User: Here is the target, the Ig-like V-type domain of horse CD2: KKNITILGALERDINLDIPAFQMSEHVEDIQWSKGKTKIAKFKNGSMTFQKDKTYEVLKNGTLKIKHLERIHEGTYKVDAYDSDGKNVLEETFHLSLLE

And the starting nanobody: QVQLQESGGGLVQAGGSLRLSCAASGSSISTYIVGWYRQAPGKEREFVAAILPDGSTYYADSVKGRFTISRDNAKNTVYLQMNSLKPEDTAVYYCAVFDSSTYYLVYWGQGTQVTVSS

Predicted structure:
């Protein structure tokens, strides 16, 4: 498992794309966290939780963060689960921001 | 694939200066975003500075006015000029290249130690 480092620019959008990941019928639940805080959840084709409107989970599992601010810098984690509740994907992203 | 070699680290007194170099091989540095990060003992790695292909530069607040990042495309090398060094700047400094279209990290250098004595 490999930590992914990515740069973003203030006031721009960014996509945290999961490398080599394909949304499939086996994946039921995708959960994004920042640090220990859950920020978005995508289940059965729709977003079921969103901490605020800046976070959107796209259909392919990607986290989109809109209008980046300094508070968005940090470590993000994605977890994906199958229908049995088994964790089938875990990735960590380190986001640094350019001013 | 691009590879990076840092050099220029060492021991320096507070108030002094050092210049770090990050020499690239395997690909031209000119098309990448190049960044410097640092990691002090017991701390997480933190952003220091970056230079974009168009020459734009960015700095962490803690180093603004003291550090300058620059690129010499003919030498395929990026520099970090560190002036007015403080003990708090003590860390292993890493250069890194990021894809300029995706902003994802491509390669970390191996790191060079900078130690600032009071």
């Amino acid at each position: 498992k490999k930590n992914i480092t990515i740069l973003g620019a203030l006031e721009r959008d960014i996509n945290l794309d999961i490398p080599a990941f394909q949304m499939s019928e086996h994946v039921e639940d995708i959960q994004w966290s920042k640090g220990k805080t859950k920020i978005a959840k995508f289940k059965n084709g729709s977003m079921t939780f969103q901490k605020d409107k800046t976070y959107e989970v796209l259909k392919n599992g990607t986290l989109k963060i809109k209008h980046l601010e300094r508070i968005h810098e940090g470590t993000y984690k994605v977890d994906a689960y199958d229908s049995d509740g088994k964790n089938v994907l875990e990735e960590t992203f380190h986001l640094s921001l350019l001013e | 694939q691009v590879q990076l070699q840092e050099s220029g680290g060492g021991l320096v007194q507070a108030g002094g200066s050092l210049r770090l170099s990050c020499a690239a091989s395997g690909s031209s540095i000119s098309t990448y975003i190049v960044g410097w990060y640092r990691q002090a003992p017991g701390k997480e790695r933190e952003f220091v500075a970056a230079i974009l292909p168009d020459g734009s530069t960015y700095y962490a607040d803690s180093v603004k006015g003291r550090f300058t990042i620059s690129r010499d495309n003919a030498k395929n090398t990026v520099y970090l000029q560190m002036n007015s060094l403080k003990p708090e700047d003590t860390a292993v400094y890493y250069c890194a290249v990021f894809d300029s279209s995706t902003y994802y990290l491509v390669y970390w250098g191996q790191g060079t130690q900078v130690t600032v004595s009071s």

Where do they meet?

Reply: The nanobody's CDR3 runs along the target strand from I4 to L7, pairing backbone to backbone. Binder F47 in the framework and Y58 in CDR2 cover target L98. Numbering is sequential along each chain, not by an antibody scheme. Every structure and binding effect here is computed rather than measured.

User: What does the first step, Y103N with Y104W in CDR3, do?

Reply: The pair underperforms in silico against the parent, meaning the best design so far. In the parent, binder Y103 lies against target L7 and pairs with its backbone, while Y104 touches target I4 and I6 and hydrogen-bonds to the D17 backbone. The variant has no reliable pose, and neither substitution can be singled out.

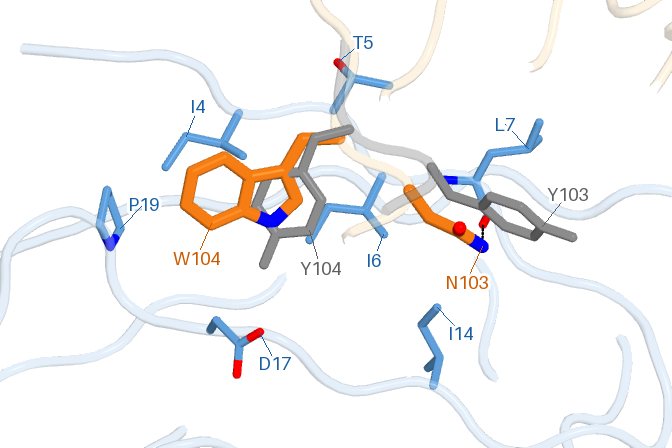
Y103N and Y104W near target I4 to L7 and D17, with old side chains gray, new ones orange and target residues blue. Here and below, any dashes link polar atoms that lie close in one sampled model; the description keeps to bonds found in a majority of the models.

User: What about Y58L in CDR2?

Reply: It ranks far lower. The tyrosine rests on target L98 and E99, and with leucine the binder cannot be placed with confidence. A smaller, branched side chain may cover that surface poorly.

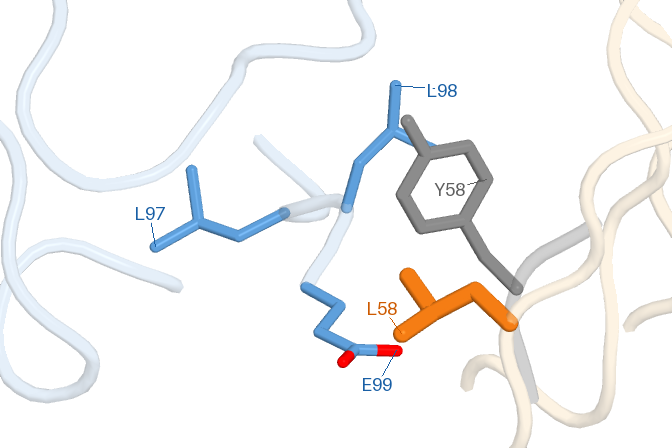
Y58L beside target L97, L98 and E99.

User: And Y103E in CDR3?

Reply: The calculation strongly disfavors it. No dependable pose replaces the tyrosine's contacts with target L7. Burying a negative charge beside that leucine could be costly.

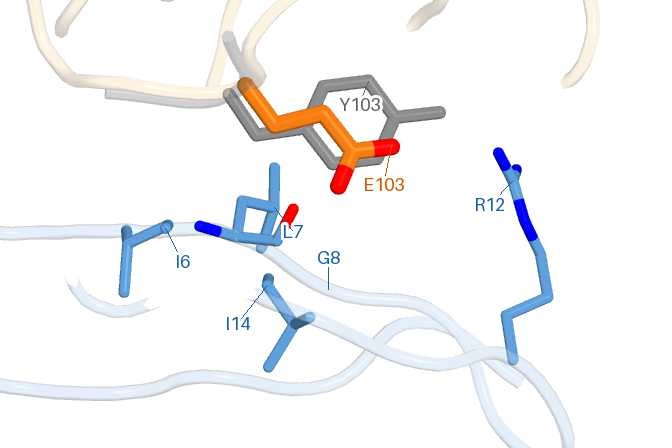
Y103E near target L7, R12 and I14.

User: How do L52F and Y58F fare together in CDR2?

Reply: Their predicted effect is negative. In the parent, binder L52 only grazes target L98, while Y58 covers it and E99. The variant's placement is uncertain, so contacts do not explain the drop.

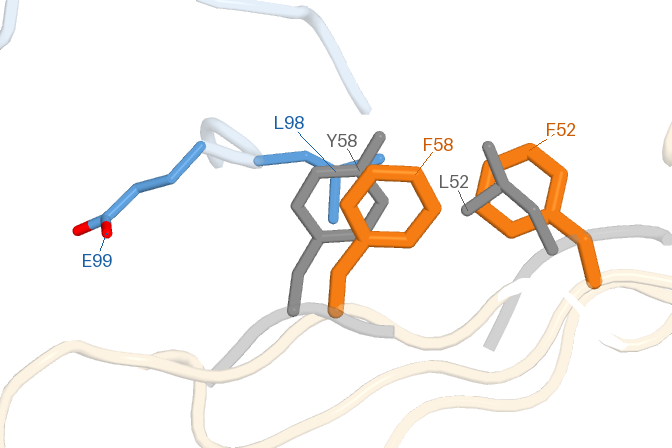
L52F and Y58F beside target L98 and E99.

User: What does Y104W do alone?

Reply: It ranks lower, so the starting design remains the parent. No clear pose emerges. Tryptophan is bulkier and lacks the tyrosine hydroxyl, so it may give up the hydrogen bond to target D17 without fitting I4 and I6 any better.

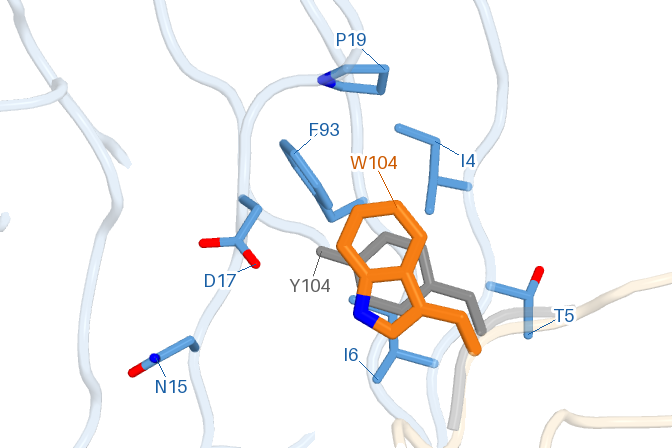
Y104W among target I4, I6, D17, P19 and F93.

User: And L52F combined with Y103N?

Reply: This pair outperforms the parent in silico, and both substitutions carry forward. Binder F52 now sits against target L98, which leucine hardly reached. N103 keeps the backbone pairing with target L7, adds a hydrogen bond to that backbone and touches target I14. Asparagine's short amide suits an exposed strand edge.

Elsewhere, binder Y58 gains contact with target A9 and a hydrogen bond to R12, and Y104 settles against target D17. Binder Y37, K64 and F98 lose their links to target S96, E99 and T5, respectively. Neither substitution appears alone, so the credit belongs to the pair.

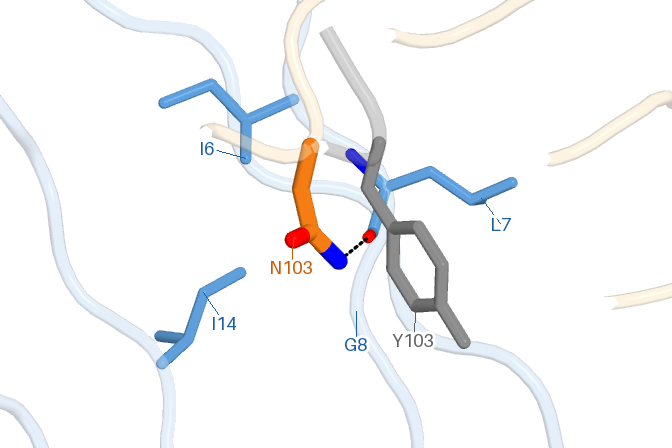
Y103N beside target I6, L7, G8 and I14.

User: What does Y104W do on this parent?

Reply: The predicted effect is neutral, and Y104 stays. Like tyrosine in this parent, tryptophan contacts target I4, I6, P19 and F93. It loses both the packing and the hydrogen bond at D17, while binder F52 gains contact with target R12. These changes may offset each other.

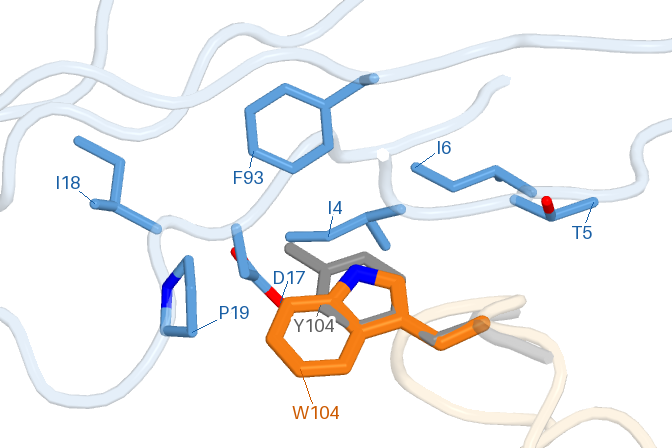
Y104W near target I4, I6, D17, P19 and F93.

User: How about F98L with Y104L, both in CDR3?

Reply: They rank far lower. In the parent, binder F98 leans on target L7 and Y104 fills the patch around target I6. The variant has no trustworthy pose. Leucines may offer too little surface, though this step cannot separate their effects.

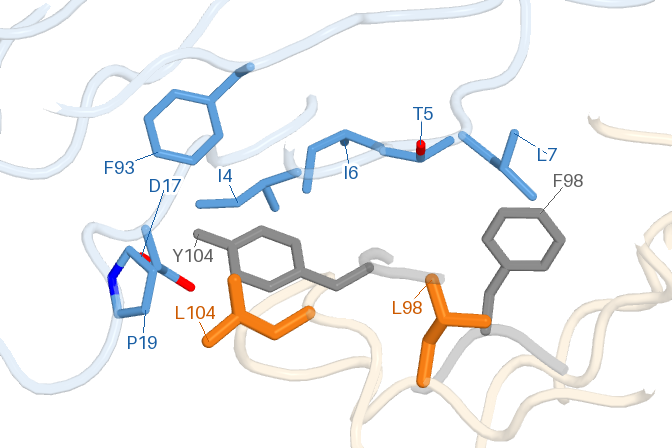
F98L and Y104L near target I4 to L7, D17 and F93.

User: And Y58W in CDR2 with T102N in CDR3?

Reply: The pair is heavily disfavored by the calculation. Binder Y58 fits among target A9, R12, L98 and E99, whereas T102 only brushes target I6, N15 and D17. Tryptophan might crowd its site, but without a reliable pose or separate substitutions, the cause stays open.

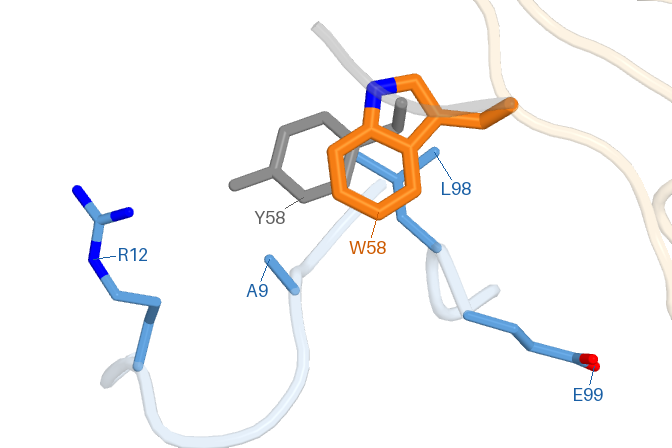
Y58W among target A9, R12, L98 and E99.

User: What happens with F52W in CDR2?

Reply: It underperforms badly in silico. Phenylalanine lies against target L98, and the tryptophan variant finds no convincing placement. The double ring is perhaps too large for that space.

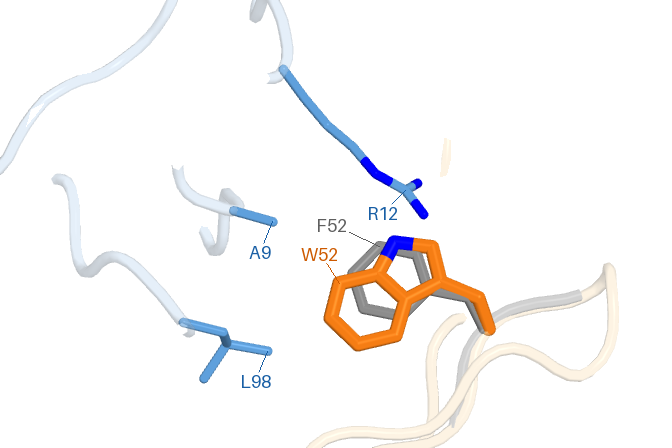
F52W laid onto the parent's pose, near target A9, R12 and L98.

User: What about Y58F with Y104R?

Reply: The predicted effect is strongly negative. The parent's tyrosines hydrogen-bond to target R12 and the D17 backbone, respectively, and the variant's contacts are uncertain. Arginine would bring charge to the hydrophobic patch at target I4, I6 and F93, a plausible cost that this step does not isolate.

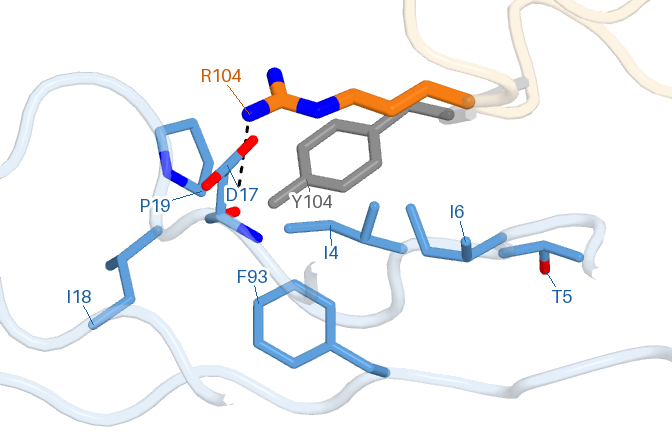
Y104R near target I4, I6, D17, P19 and F93.

User: And D54N in CDR2?

Reply: It ranks lower. The aspartate sits at the edge of contact with target R12, and asparagine has no lasting partner. Binder Y58 loses target A9 and R12, and N103 loses target I14, while the starting contacts of binder Y37, K64 and F98 return. The negative charge may help hold CDR2 near the arginine.

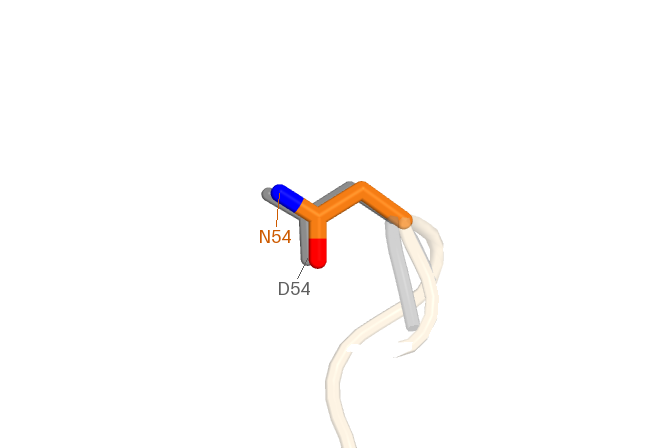
D54N with the old binder laid onto the new pose and no target residue close enough to draw.

User: What does F98L do by itself?

Reply: The calculation disfavors it by a wide margin. The ring that meets target L7 is gone, and no reliable pose remains. Leucine is also hydrophobic, so the ring's size or flatness probably matters.

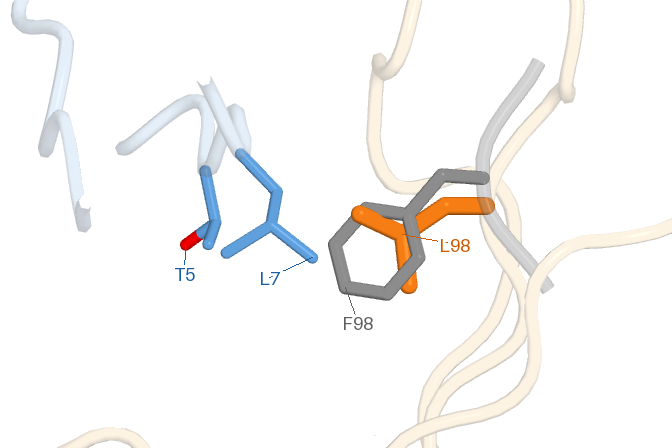
F98L beside target T5 and L7.

User: And F98V with Y104F?

Reply: This variant ranks far lower. Its pose is unresolved, but valine would have less reach toward target L7, and phenylalanine lacks the hydroxyl that likely bonds to the target's D17 backbone. The result is consistent with F98L, although either substitution could contribute.

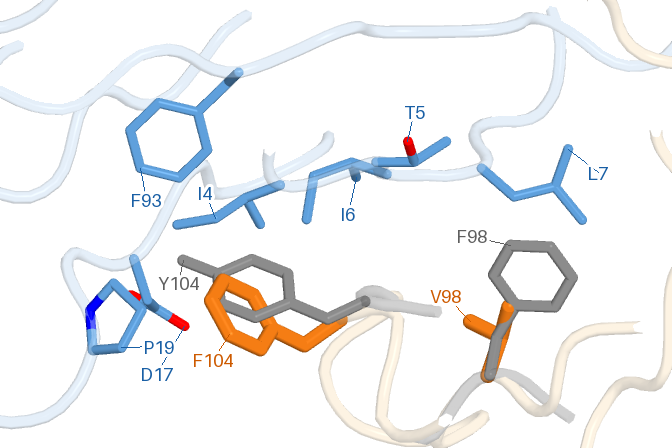
F98V and Y104F near target I4 to L7, D17 and F93.

User: How does Y58F fare alone?

Reply: It is favored by the calculation and joins the parent. The ring still covers target A9, L98 and E99, while the hydrogen bond to R12 disappears. The contacts do not explain the gain, though the hydroxyl may cost more to strip of water than its bond repays. Both earlier pairs containing Y58F rank lower, so the accompanying residues appear to matter.

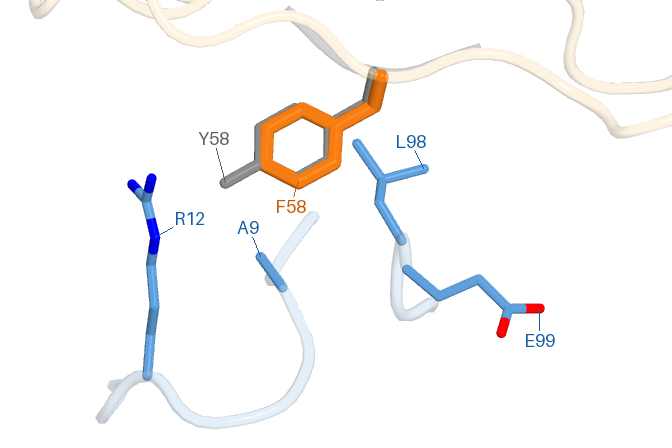
Y58F among target A9, R12, L98 and E99.

User: What about S100G in CDR3?

Reply: The predicted effect is positive, making this the new parent. Neither serine nor glycine keeps a consistent contact with the target, so any explanation is indirect. Glycine allows backbone angles that could help the loop turn.

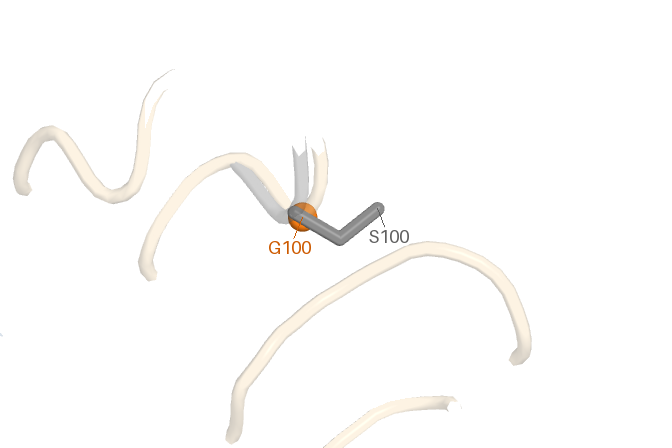
S100G, with no target residue close enough to draw.

User: And L105P in CDR3?

Reply: It underperforms severely in silico. Binder L105 rests against target T5 and pairs with its backbone, whereas the proline variant has no credible pose. Proline lacks an amide hydrogen and restricts the backbone, which probably disrupts strand pairing.

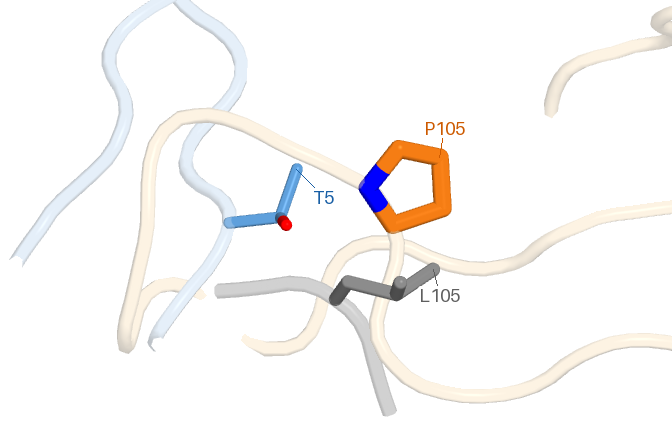
L105P laid onto the parent's pose, beside target T5.

User: What does L105T do?

Reply: It ranks much lower, so L105 stays. Threonine loses target T5 and only skims K2. Binder N103 also loses its hydrogen bonds to target L7 and its contact with I14, although Y104 gains contact with target P19. Since threonine can form backbone hydrogen bonds, the leucine side chain seems to help keep the strands aligned.

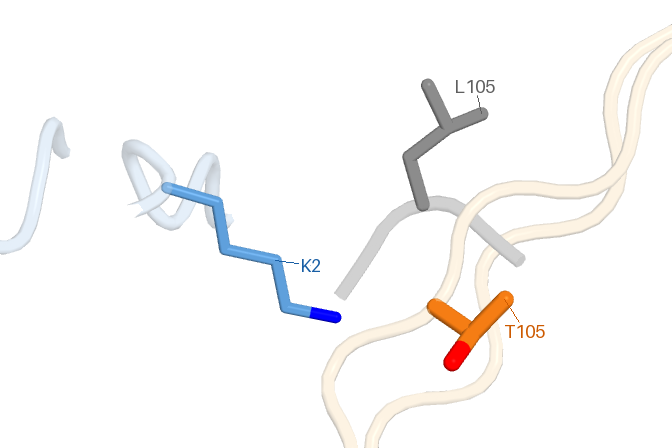
L105T near target K2, with the old binder laid onto the new pose.

User: Which design comes out best overall?

Reply: The one carrying L52F, Y58F, S100G and Y103N. It ranks far higher than the start and has a confidently predicted interface.

Its sequence is: QVQLQESGGGLVQAGGSLRLSCAASGSSISTYIVGWYRQAPGKEREFVAAIFPDGSTFYADSVKGRFTISRDNAKNTVYLQMNSLKPEDTAVYYCAVFDGSTNYLVYWGQGTQVTVSS

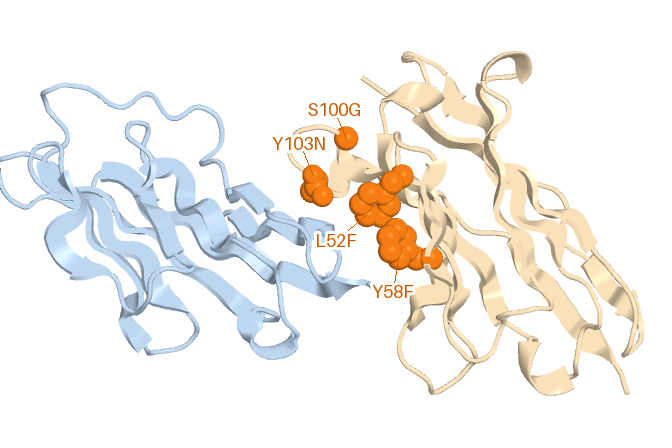
The whole final complex, with the target pale blue, the binder pale orange and side chains that differ from the start as orange spheres.

User: What does this target want from a binder?

Reply: The predictions favor a CDR3 that pairs with the target strand, binder L105 against target T5 and binder N103 against target L7. That calls for leucine at 105 and, in combination with F52, a small neutral amide at 103. Aromatic rings support the pairing: F98 covers target L7, and Y104 covers target I4 and I6 while bonding to the D17 backbone. Glycine is favored at binder position 100 despite having no steady contact.

Around target L98, the favored arrangement is a cluster of phenylalanines, binder F47, F52 and F58. Beside it, target R12 takes a salt bridge from binder D54 and a hydrogen bond from S56.

In the binder, the calculations argue against leucine at 58 or 98, tryptophan at 52, glutamate at 103, removing the charge at 54, and proline or threonine at 105. Tryptophan at 104 is neutral at best.